# A helical minibinder for nucleoid-associated protein EQP59_05875

A phenylalanine, the only aromatic residue in the binding site, ends the chain of the target, nucleoid-associated protein EQP59_05875 from Flavobacteriales. It tips a greasy, proline-rich tail, and the rest of the site is mostly helical. The binder has 75 residues and meets the target with two helices. All structures here are models, so every effect on binding is a prediction, not a measurement.

Target sequence: MDMMKMLGQLQESQQKIQNAKEAMKNEFLDEKSSDNLLEVKVSKAGRVKEIKIDDELLEDKEQLVDYLILTLNKALEKAQNQYDEELERVARQGMPQIPGMPF

Starting binder: SEEEELEELEEELEEMIEEAESLFRSNLRVILEAMARRSGGNPSSSEEEEAYKRLVLSTFRRYLYQKLPEELEDA

Predicted structure:
């Protein structure tokens, strides 16, 4: 692979990484508590979009807080994992094939 | 003069090498950060990660400089 082609490949990879970051701001996942009383929607970029609370949870403030912490943290962890996985996939696809490279 | 033209070409190729290294480093950083987060990332592993990064970057740089004579003839 000549140097100009490799440079172009790396430049394109950087653009694809930025495009993926931007696209994931509008890609969402939903997470529910085990009893379905709380549902949250978060973007893959780690922003909370929506919280739906069953009226039953409004009867106990401390319970609601515990549900929020647990469910939001689970959703945000999944979002972070999907974000990292997609960016790694894109970055690996943009790496030149070089003899002697450990990966 | 022919000497001046060759020196200008060599400078241009060195700039291209530095840009390629910078872009390669940026890609590698994305990959390494994702790998570290999957494995839980501990402070003690940061020295091993930096050593691995240095190995990968030096391998890439060596490859570019092995290709430099060919690029001088093609540029």
């Amino acid at each position: 692979m000549d140097m100009m082609k490799m440079l172009g490949q790396l430049q394109e990879s950087q653009q694809k990484i930025q495009n993926a970051k931007e696209a994931m701001k509008n890609e969402f996942l939903d997470e529910k508590s085990s009893d379905n009383l709380l549902e949250v929607k978060v973007s893959k970029a780690g922003r909370v979009k929506e919280i739906k609370i069953d009226d039953e949870l409004l009867e106990d403030k401390e319970q609601l807080v515990d549900y929020l912490i647990l469910t939001l943290n689970k959703a945000l962890e999944k979002a972070q994992n999907q974000y990292d996985e997609e960016l790694e996939r894109v970055a690996r696809q943009g790496m030149p094939q070089i003899p002697g490279m450990p990966f | 003069s022919e000497e001046e033209e060759l020196e200008e070409l060599e400078e241009e190729l060195e700039e291209m090498i530095e840009e390629a290294e910078s872009l390669f480093r940026s890609n590698l950083r994305v990959i390494l950060e994702a790998m570290a987060r999957r494995s839980g990332g501990n402070p003690s592993s940061s020295e091993e990660e930096e050593a691995y990064k240095r190995l990968v970057l030096s391998t890439f740089r060596r490859y570019l400089y092995q290709k430099l004579p060919e690029e001088l003839e093609d540029a």

Each candidate mutates the incumbent, the best binder so far, and is compared with it.

## Helix 2 and the target's tail

The first candidate has phenylalanine in place of Thr59, which rests on target Met101. The binder bearing it is predicted to underperform the incumbent. The ring reaches target Ile98, Gly100 and Met101, but binder Tyr63 loses target Pro99. The added bulk may disturb how the tail lies.

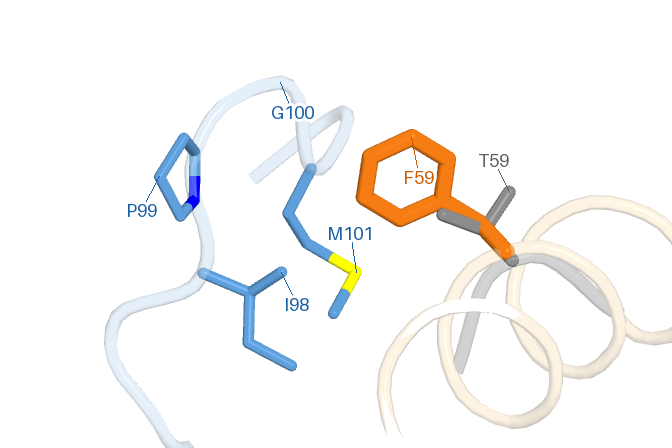
Phenylalanine in place of Thr59 near target Ile98 to Met101, with the old side chain gray, the new one orange and target residues blue. The close-ups each come from a single predicted structure, whose polar contacts are dashed; the text counts only contacts that most of the models share.

Next comes valine in place of Phe60, whose ring touches target Met6 and Ile98. For this mutation the prediction is strongly unfavorable. Valine keeps Ile98 but misses Met6, and binder Thr59 slips off target Met101. A large side chain is probably needed to bridge the target's N-terminal helix and its tail.

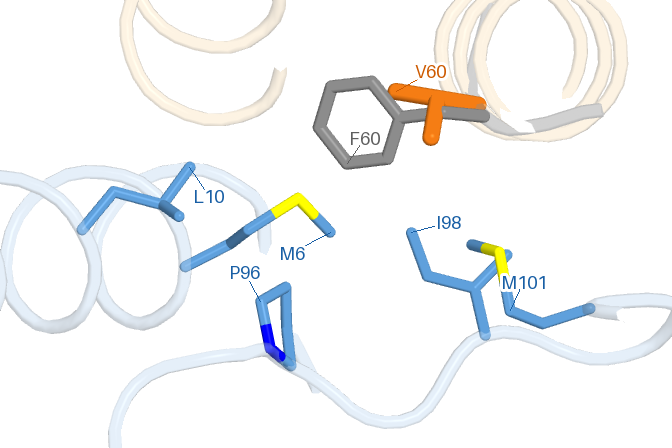
Valine in place of Phe60, with target Met6, Ile98 and Met101.

## Helix 1 along the target's helices

One candidate combines arginine in place of Met16, isoleucine in place of Ser26 and aspartate in place of Glu71. On the target, Met16 touches Met3 and Met4, Ser26 grazes Gln14, and Glu71 lies against Met3 and hydrogen-bonds to its backbone. With these in place, predicted binding is about the same as the incumbent's. Arginine adds target Leu7 and isoleucine settles on Gln14, while aspartate keeps the bond but nears the like charge of target Asp2. Gains and costs may cancel.

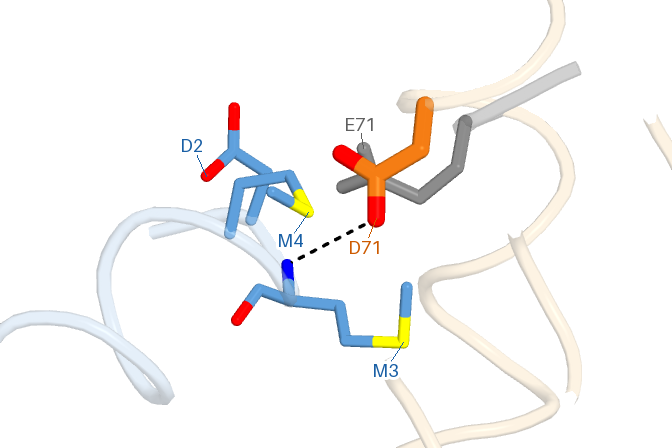
Aspartate in place of Glu71, with target Asp2, Met3 and Met4.

Arginine in place of Ile31 changes a residue nestled against target Ala91, Arg92 and Met95. Evaluated for its modelled effect on binding, it is judged unfavorable. Arginine touches only Arg92, a like charge. Repulsion and the loss of nonpolar packing are the likely causes.

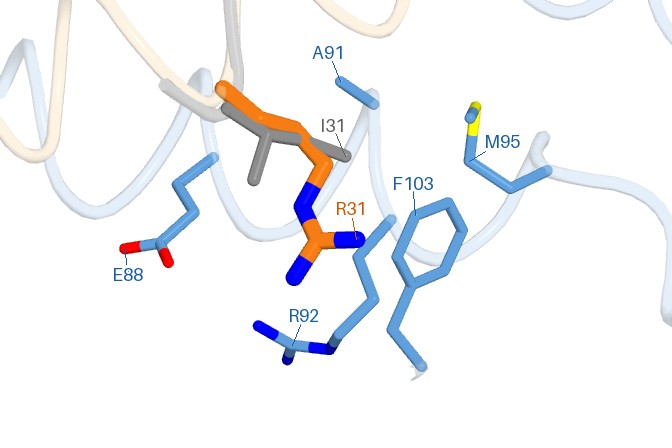
Arginine in place of Ile31, with target Ala91, Arg92 and Met95.

Leucine in place of Asn27 removes an amide that touches target Met95 and hydrogen-bonds to Ser13, Gln14 and the Ala91 backbone. It is expected to leave binding as is. Leucine fits against Ser13, Ala91 and Met95, and binder Ser26 picks up a bond to Gln14, which may together offset the lost bonds.

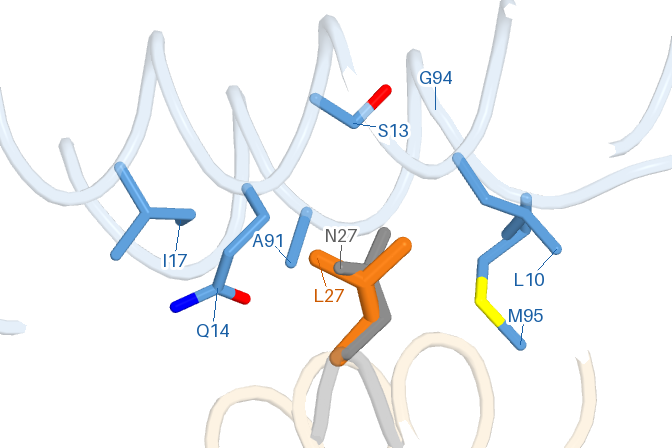
Leucine in place of Asn27, with target Ser13, Gln14, Ala91 and Met95.

Another candidate has leucine in place of Ala20, which only brushes target Leu7 and Leu10. The binder bearing it is predicted to outperform the incumbent. Leucine packs against target Met3, Met6 and Leu7, apparently filling a hydrophobic space that alanine leaves open. Leu20 is carried forward in the new incumbent.

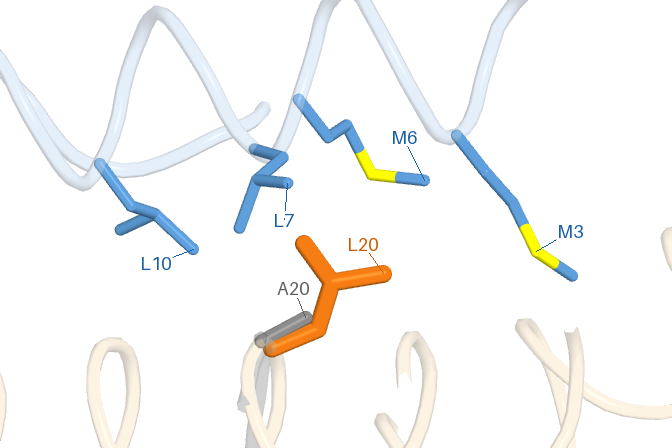
Leucine in place of Ala20, with target Met3, Met6, Leu7 and Leu10.

## The target's N-terminal helix and the charged rim

Arginine in place of Lys67 alters a residue that forms a salt bridge with target Asp2. The forecast is no effect on binding. Arginine merely skims target Met1, Asp2 and Met3, so the bridge seems to contribute little.

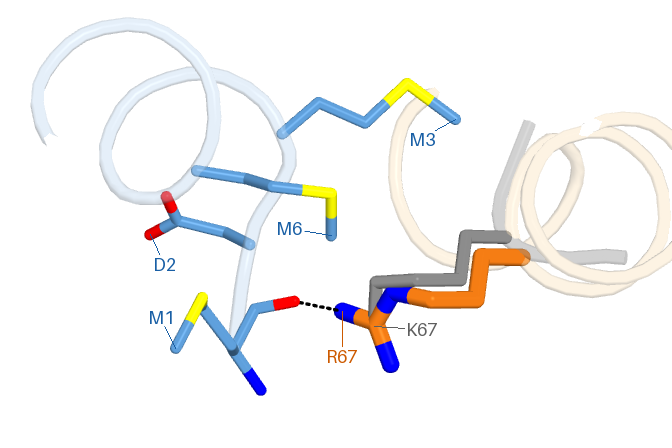
Arginine in place of Lys67, with target Met1, Asp2 and Met3.

The next candidate carries phenylalanine in place of Leu20, histidine in place of Ser26 and phenylalanine in place of Tyr52. On the target, Leu20 meets Met3, Met6 and Leu7, Ser26 grazes Gln14, and Tyr52 rests on Pro102. With all three in place, predicted binding is far weaker than the incumbent's. Histidine bonds to Gln14 and Phe52 adds target Phe103. Phe20 keeps leucine's partners, but binder Met16 and Ile17 lose Met3, and Met16 loses target Met4. This candidate alone cannot assign the blame.

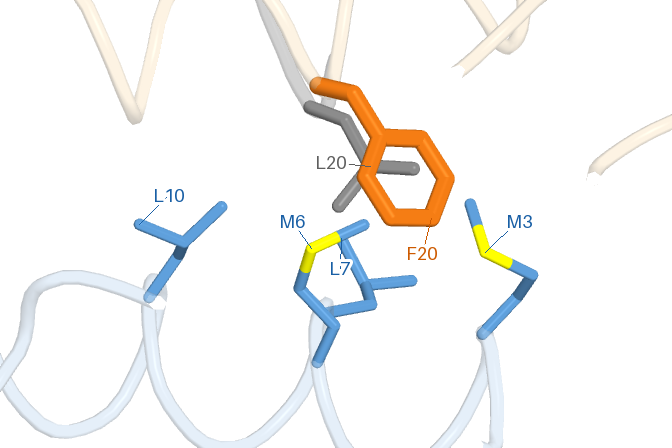
Phenylalanine in place of Leu20 within the triple mutant, with target Met3, Met6 and Leu7.

Phenylalanine in place of Leu20, against target Met3, Met6 and Leu7, is then evaluated alone. The computed verdict is strongly unfavorable. Binder Met16 and Ile17 again lose their hold, so the ring suffices to cause that damage. It may be too bulky for the incumbent's packing.

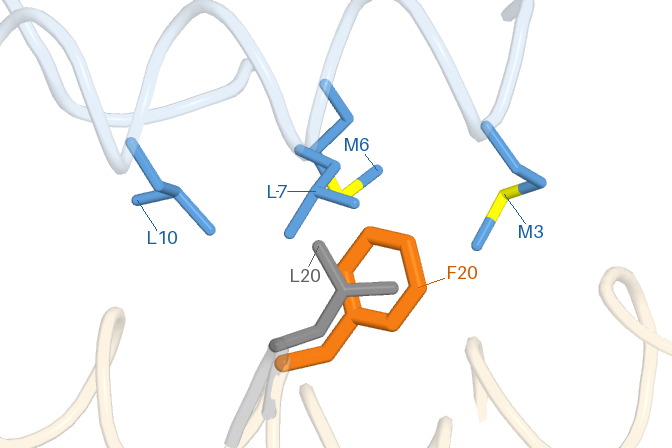
Phenylalanine alone in place of Leu20, with target Met3, Met6, Leu7 and Leu10.

Glutamate in place of Arg37 reverses the charge of a residue salt-bridged to target Asp84. It is expected to leave binding unchanged. Glutamate still touches Asp84, now acid beside acid. This pairing appears to matter little, perhaps because water screens it.

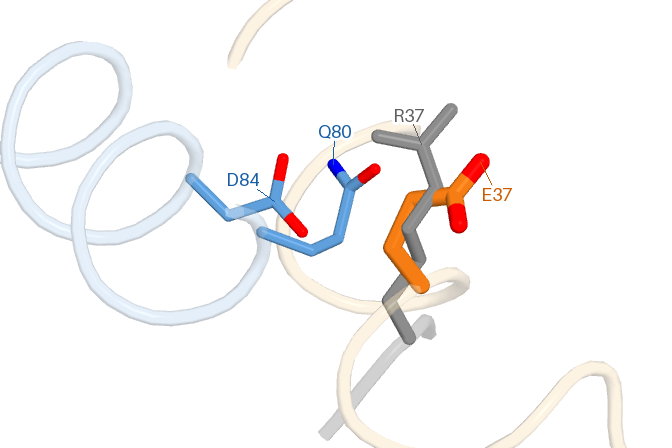
Glutamate in place of Arg37, with target Gln80 and Asp84.

Asparagine in place of Leu20 puts a polar group where leucine meets target Met3, Met6 and Leu7. This binder is predicted to underperform the incumbent. Asparagine hydrogen-bonds to the backbone of Met3 and Leu7 but packs only against Leu7. Those bonds probably cannot repay the lost hydrophobic contact.

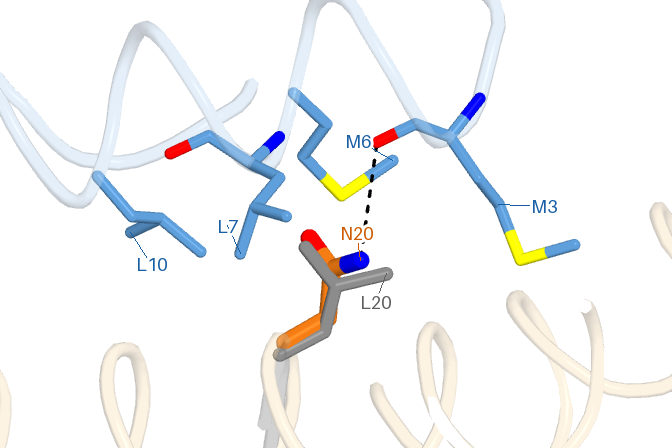
Asparagine in place of Leu20, with target Met3, Met6 and Leu7.

Glutamine in place of Glu19, lysine in place of Arg37 and leucine in place of Lys67 arrive together. The old residues respectively touch target Leu7 and form salt bridges with target Asp84 and Asp2. The set has no predicted effect. Glutamine hardly reaches Leu7, lysine keeps the Asp84 bridge, and leucine trades Asp2 for target Met3. The Asp2 bridge again looks dispensable.

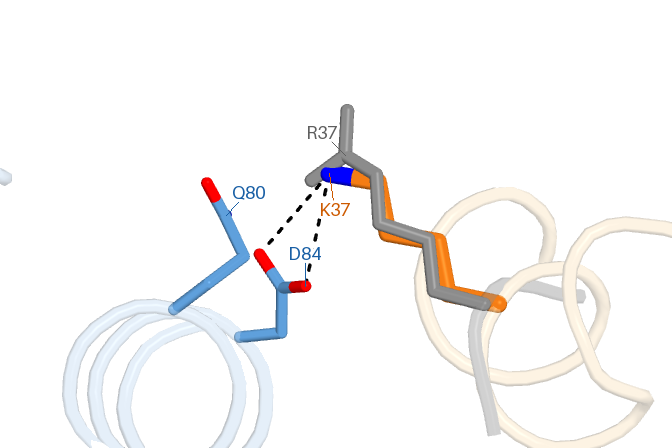
Lysine in place of Arg37, with target Gln80 and Asp84.

A further candidate has phenylalanine in place of Leu20, leucine in place of Phe24 and valine in place of Met35. On the target, Leu20 meets Met3, Met6 and Leu7, Phe24 lies on Met95, Pro96 and Met101, and Met35 brushes Glu88 and Arg92. With these in place, modelled binding is much weaker than the incumbent's. Phe20 adds target Leu10, Leu24 misses Met101, and Val35 stays marginal. Shrinking position 24 does not appear to compensate for the ring at 20.

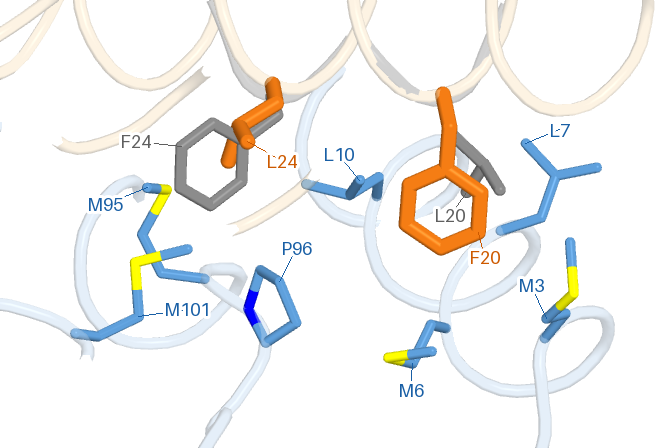
Phenylalanine in place of Leu20 and leucine in place of Phe24, with target Met3, Leu10, Met95 and Met101.

Methionine in place of Glu71 replaces a residue that touches target Met3 and hydrogen-bonds to the backbone of Asp2 and Met3. The predicted effect on binding is judged neutral. Methionine keeps the Met3 contact without the bonds, which suggests they are not essential.

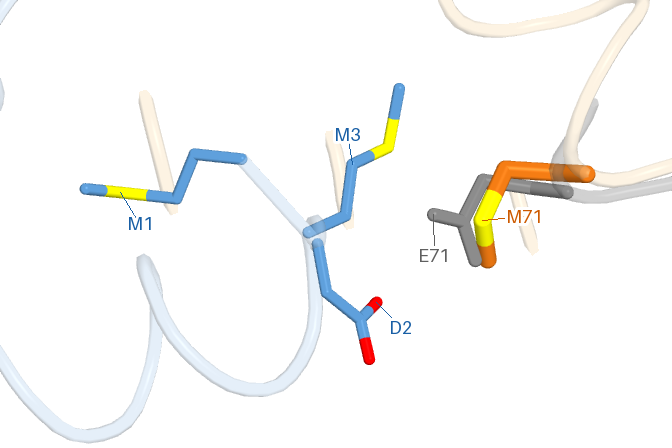
Methionine in place of Glu71, with target Met1, Asp2 and Met3.

Phenylalanine in place of Leu20 is also paired with phenylalanine in place of Ser26 and isoleucine in place of Val30. On the target, Leu20 meets Met3, Met6 and Leu7, Ser26 grazes Gln14, and Val30 touches Leu87 and Ala91. The trio is expected to leave binding as is. Binder Met16 and Ile17 still lose Met3, but Phe26 and Ile30 both reach target Ile17. That new packing may offset the cost of Phe20, though neither mutation can be credited alone.

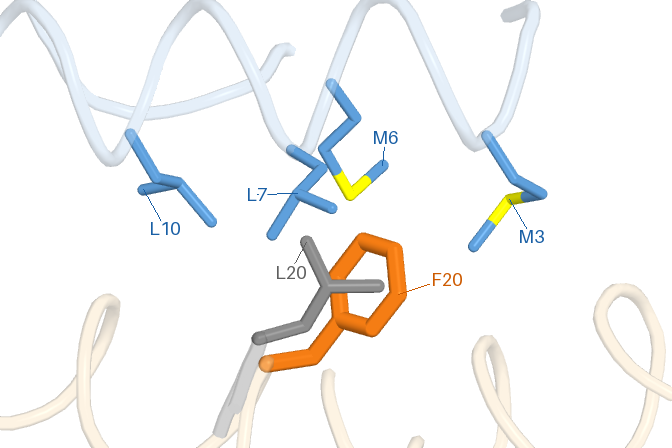
Phenylalanine in place of Leu20, with target Met3, Met6, Leu7 and Leu10.

Next are histidine in place of Leu23, leucine in place of Arg37 and asparagine in place of Lys67. Leu23 lies on target Leu10, Gln11 and Gln14, and the other two form salt bridges with target Asp84 and Asp2. This binder is predicted to fall far short of the incumbent. Both bridges vanish, and histidine bonds to Gln14 while binder Asn27 loses its bonds to Gln14 and the target's Ala91 backbone. Since positions 37 and 67 tolerate other changes, the polar ring at 23 is the likeliest culprit, though it is never tested alone.

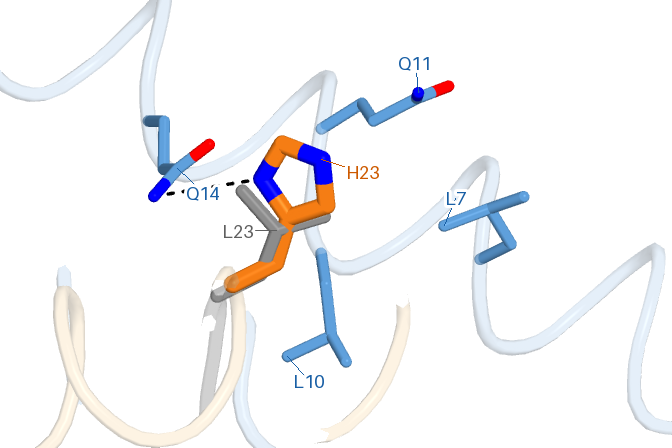
Histidine in place of Leu23, with target Leu7, Leu10, Gln11 and Gln14.

Another combination has phenylalanine in place of Leu20, leucine in place of Phe24 and isoleucine in place of Val30. On the target, these residues respectively touch Met3, Met6 and Leu7; Met95, Pro96 and Met101; and Leu87 and Ala91. The prediction is unfavorable. Phe20 and Leu24 reach target Leu10, but Leu24 gives up Pro96 and Met101. Ile30 again reaches target Ile17, which may explain why the drop is milder than with Val35 as the third mutation.

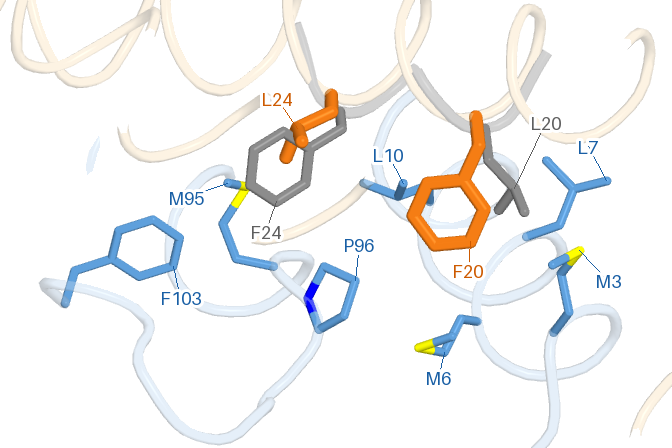
Phenylalanine in place of Leu20 and leucine in place of Phe24, with target Met3, Leu10, Met95 and Pro96.

Asparagine in place of Ile17 comes with phenylalanine in place of Arg37 and glycine in place of Glu71. Ile17 and Glu71 both touch target Met3, and Arg37 pairs with target Asp84. With these in place, predicted binding is far weaker than the incumbent's. Phenylalanine spreads over target Gln80, Asn81 and Asp84, but asparagine scarcely reaches Met3 and glycine has no lasting contact. Uncovering Met3 is a plausible cause, and glycine may also loosen helix 2.

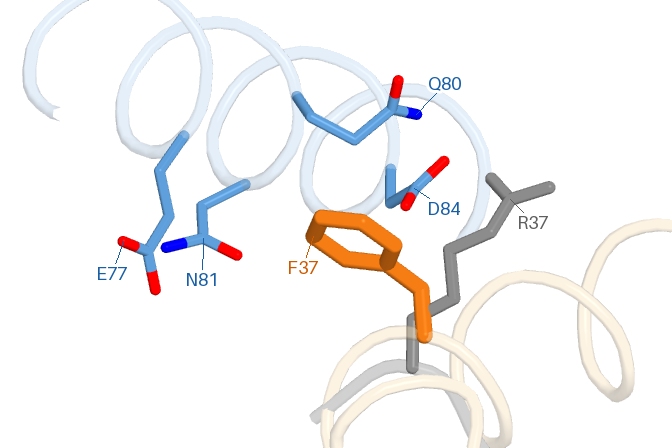
Phenylalanine in place of Arg37, with target Gln80, Asn81 and Asp84.

## Helix 2 beside target Pro102

This candidate has valine in place of Glu49, phenylalanine in place of Tyr52 and alanine in place of Val56. Glu49 has no stable target contact, Tyr52 rests on target Pro102, and Val56 touches target Met101, Pro102 and Phe103. Evaluated together, the mutations earn a favorable prediction. Phe52 reaches both Pro102 and Phe103, Ala56 keeps only Pro102, and Val49 stays clear of the target. The smaller residue may let the tail settle differently, but the contacts do not single out a cause. All three mutations are carried forward.

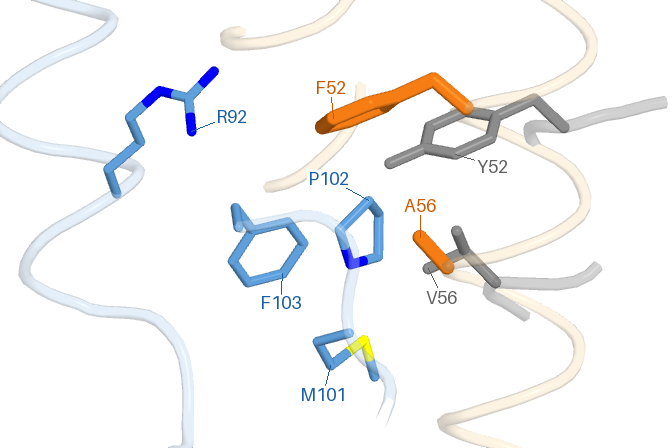
Alanine in place of Val56 and phenylalanine in place of Tyr52, with target Met101, Pro102 and Phe103.

## The interface as a whole

The best design overall carries Leu20, Val49, Phe52 and Ala56. It is predicted to bind better than the starting binder, and its interface is modelled with confidence.

Final binder: SEEEELEELEEELEEMIEELESLFRSNLRVILEAMARRSGGNPSSSEEVEAFKRLALSTFRRYLYQKLPEELEDA

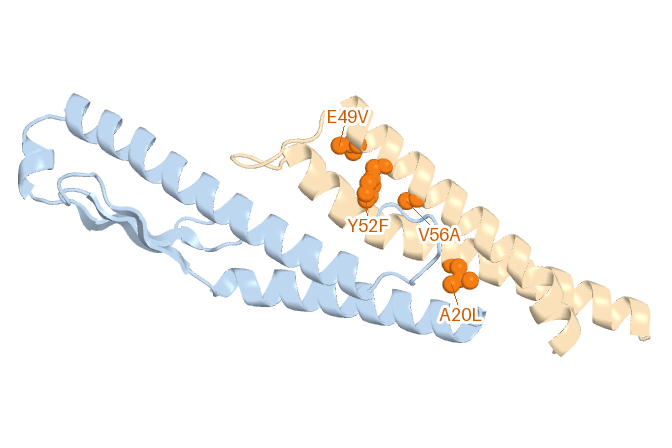
The final complex, with the target pale blue, the binder pale orange and side chains that differ from the start as orange spheres.

The predictions favor well-fitted hydrophobic side chains. Binder position 20 does best with leucine against target Met3, Met6 and Leu7. Position 60 prefers phenylalanine spanning target Met6 and Ile98, and position 31 prefers isoleucine beside target Ala91 and Met95. Along the tail, Phe52 and Ala56 are favored as a set with Val49. Binder Ile17, Leu23 and Phe24 look worth keeping, though that evidence comes only from combined mutations.

The models disfavor asparagine at binder position 20, and phenylalanine there unless other packing compensates. They also disfavor phenylalanine at 59, valine at 60, and arginine at 31 beside target Arg92. The salt bridges from binder positions 37 and 67 and the hydrogen bonds from 27 and 71 can each be given up at little predicted cost, so nonpolar fit deserves priority on this target.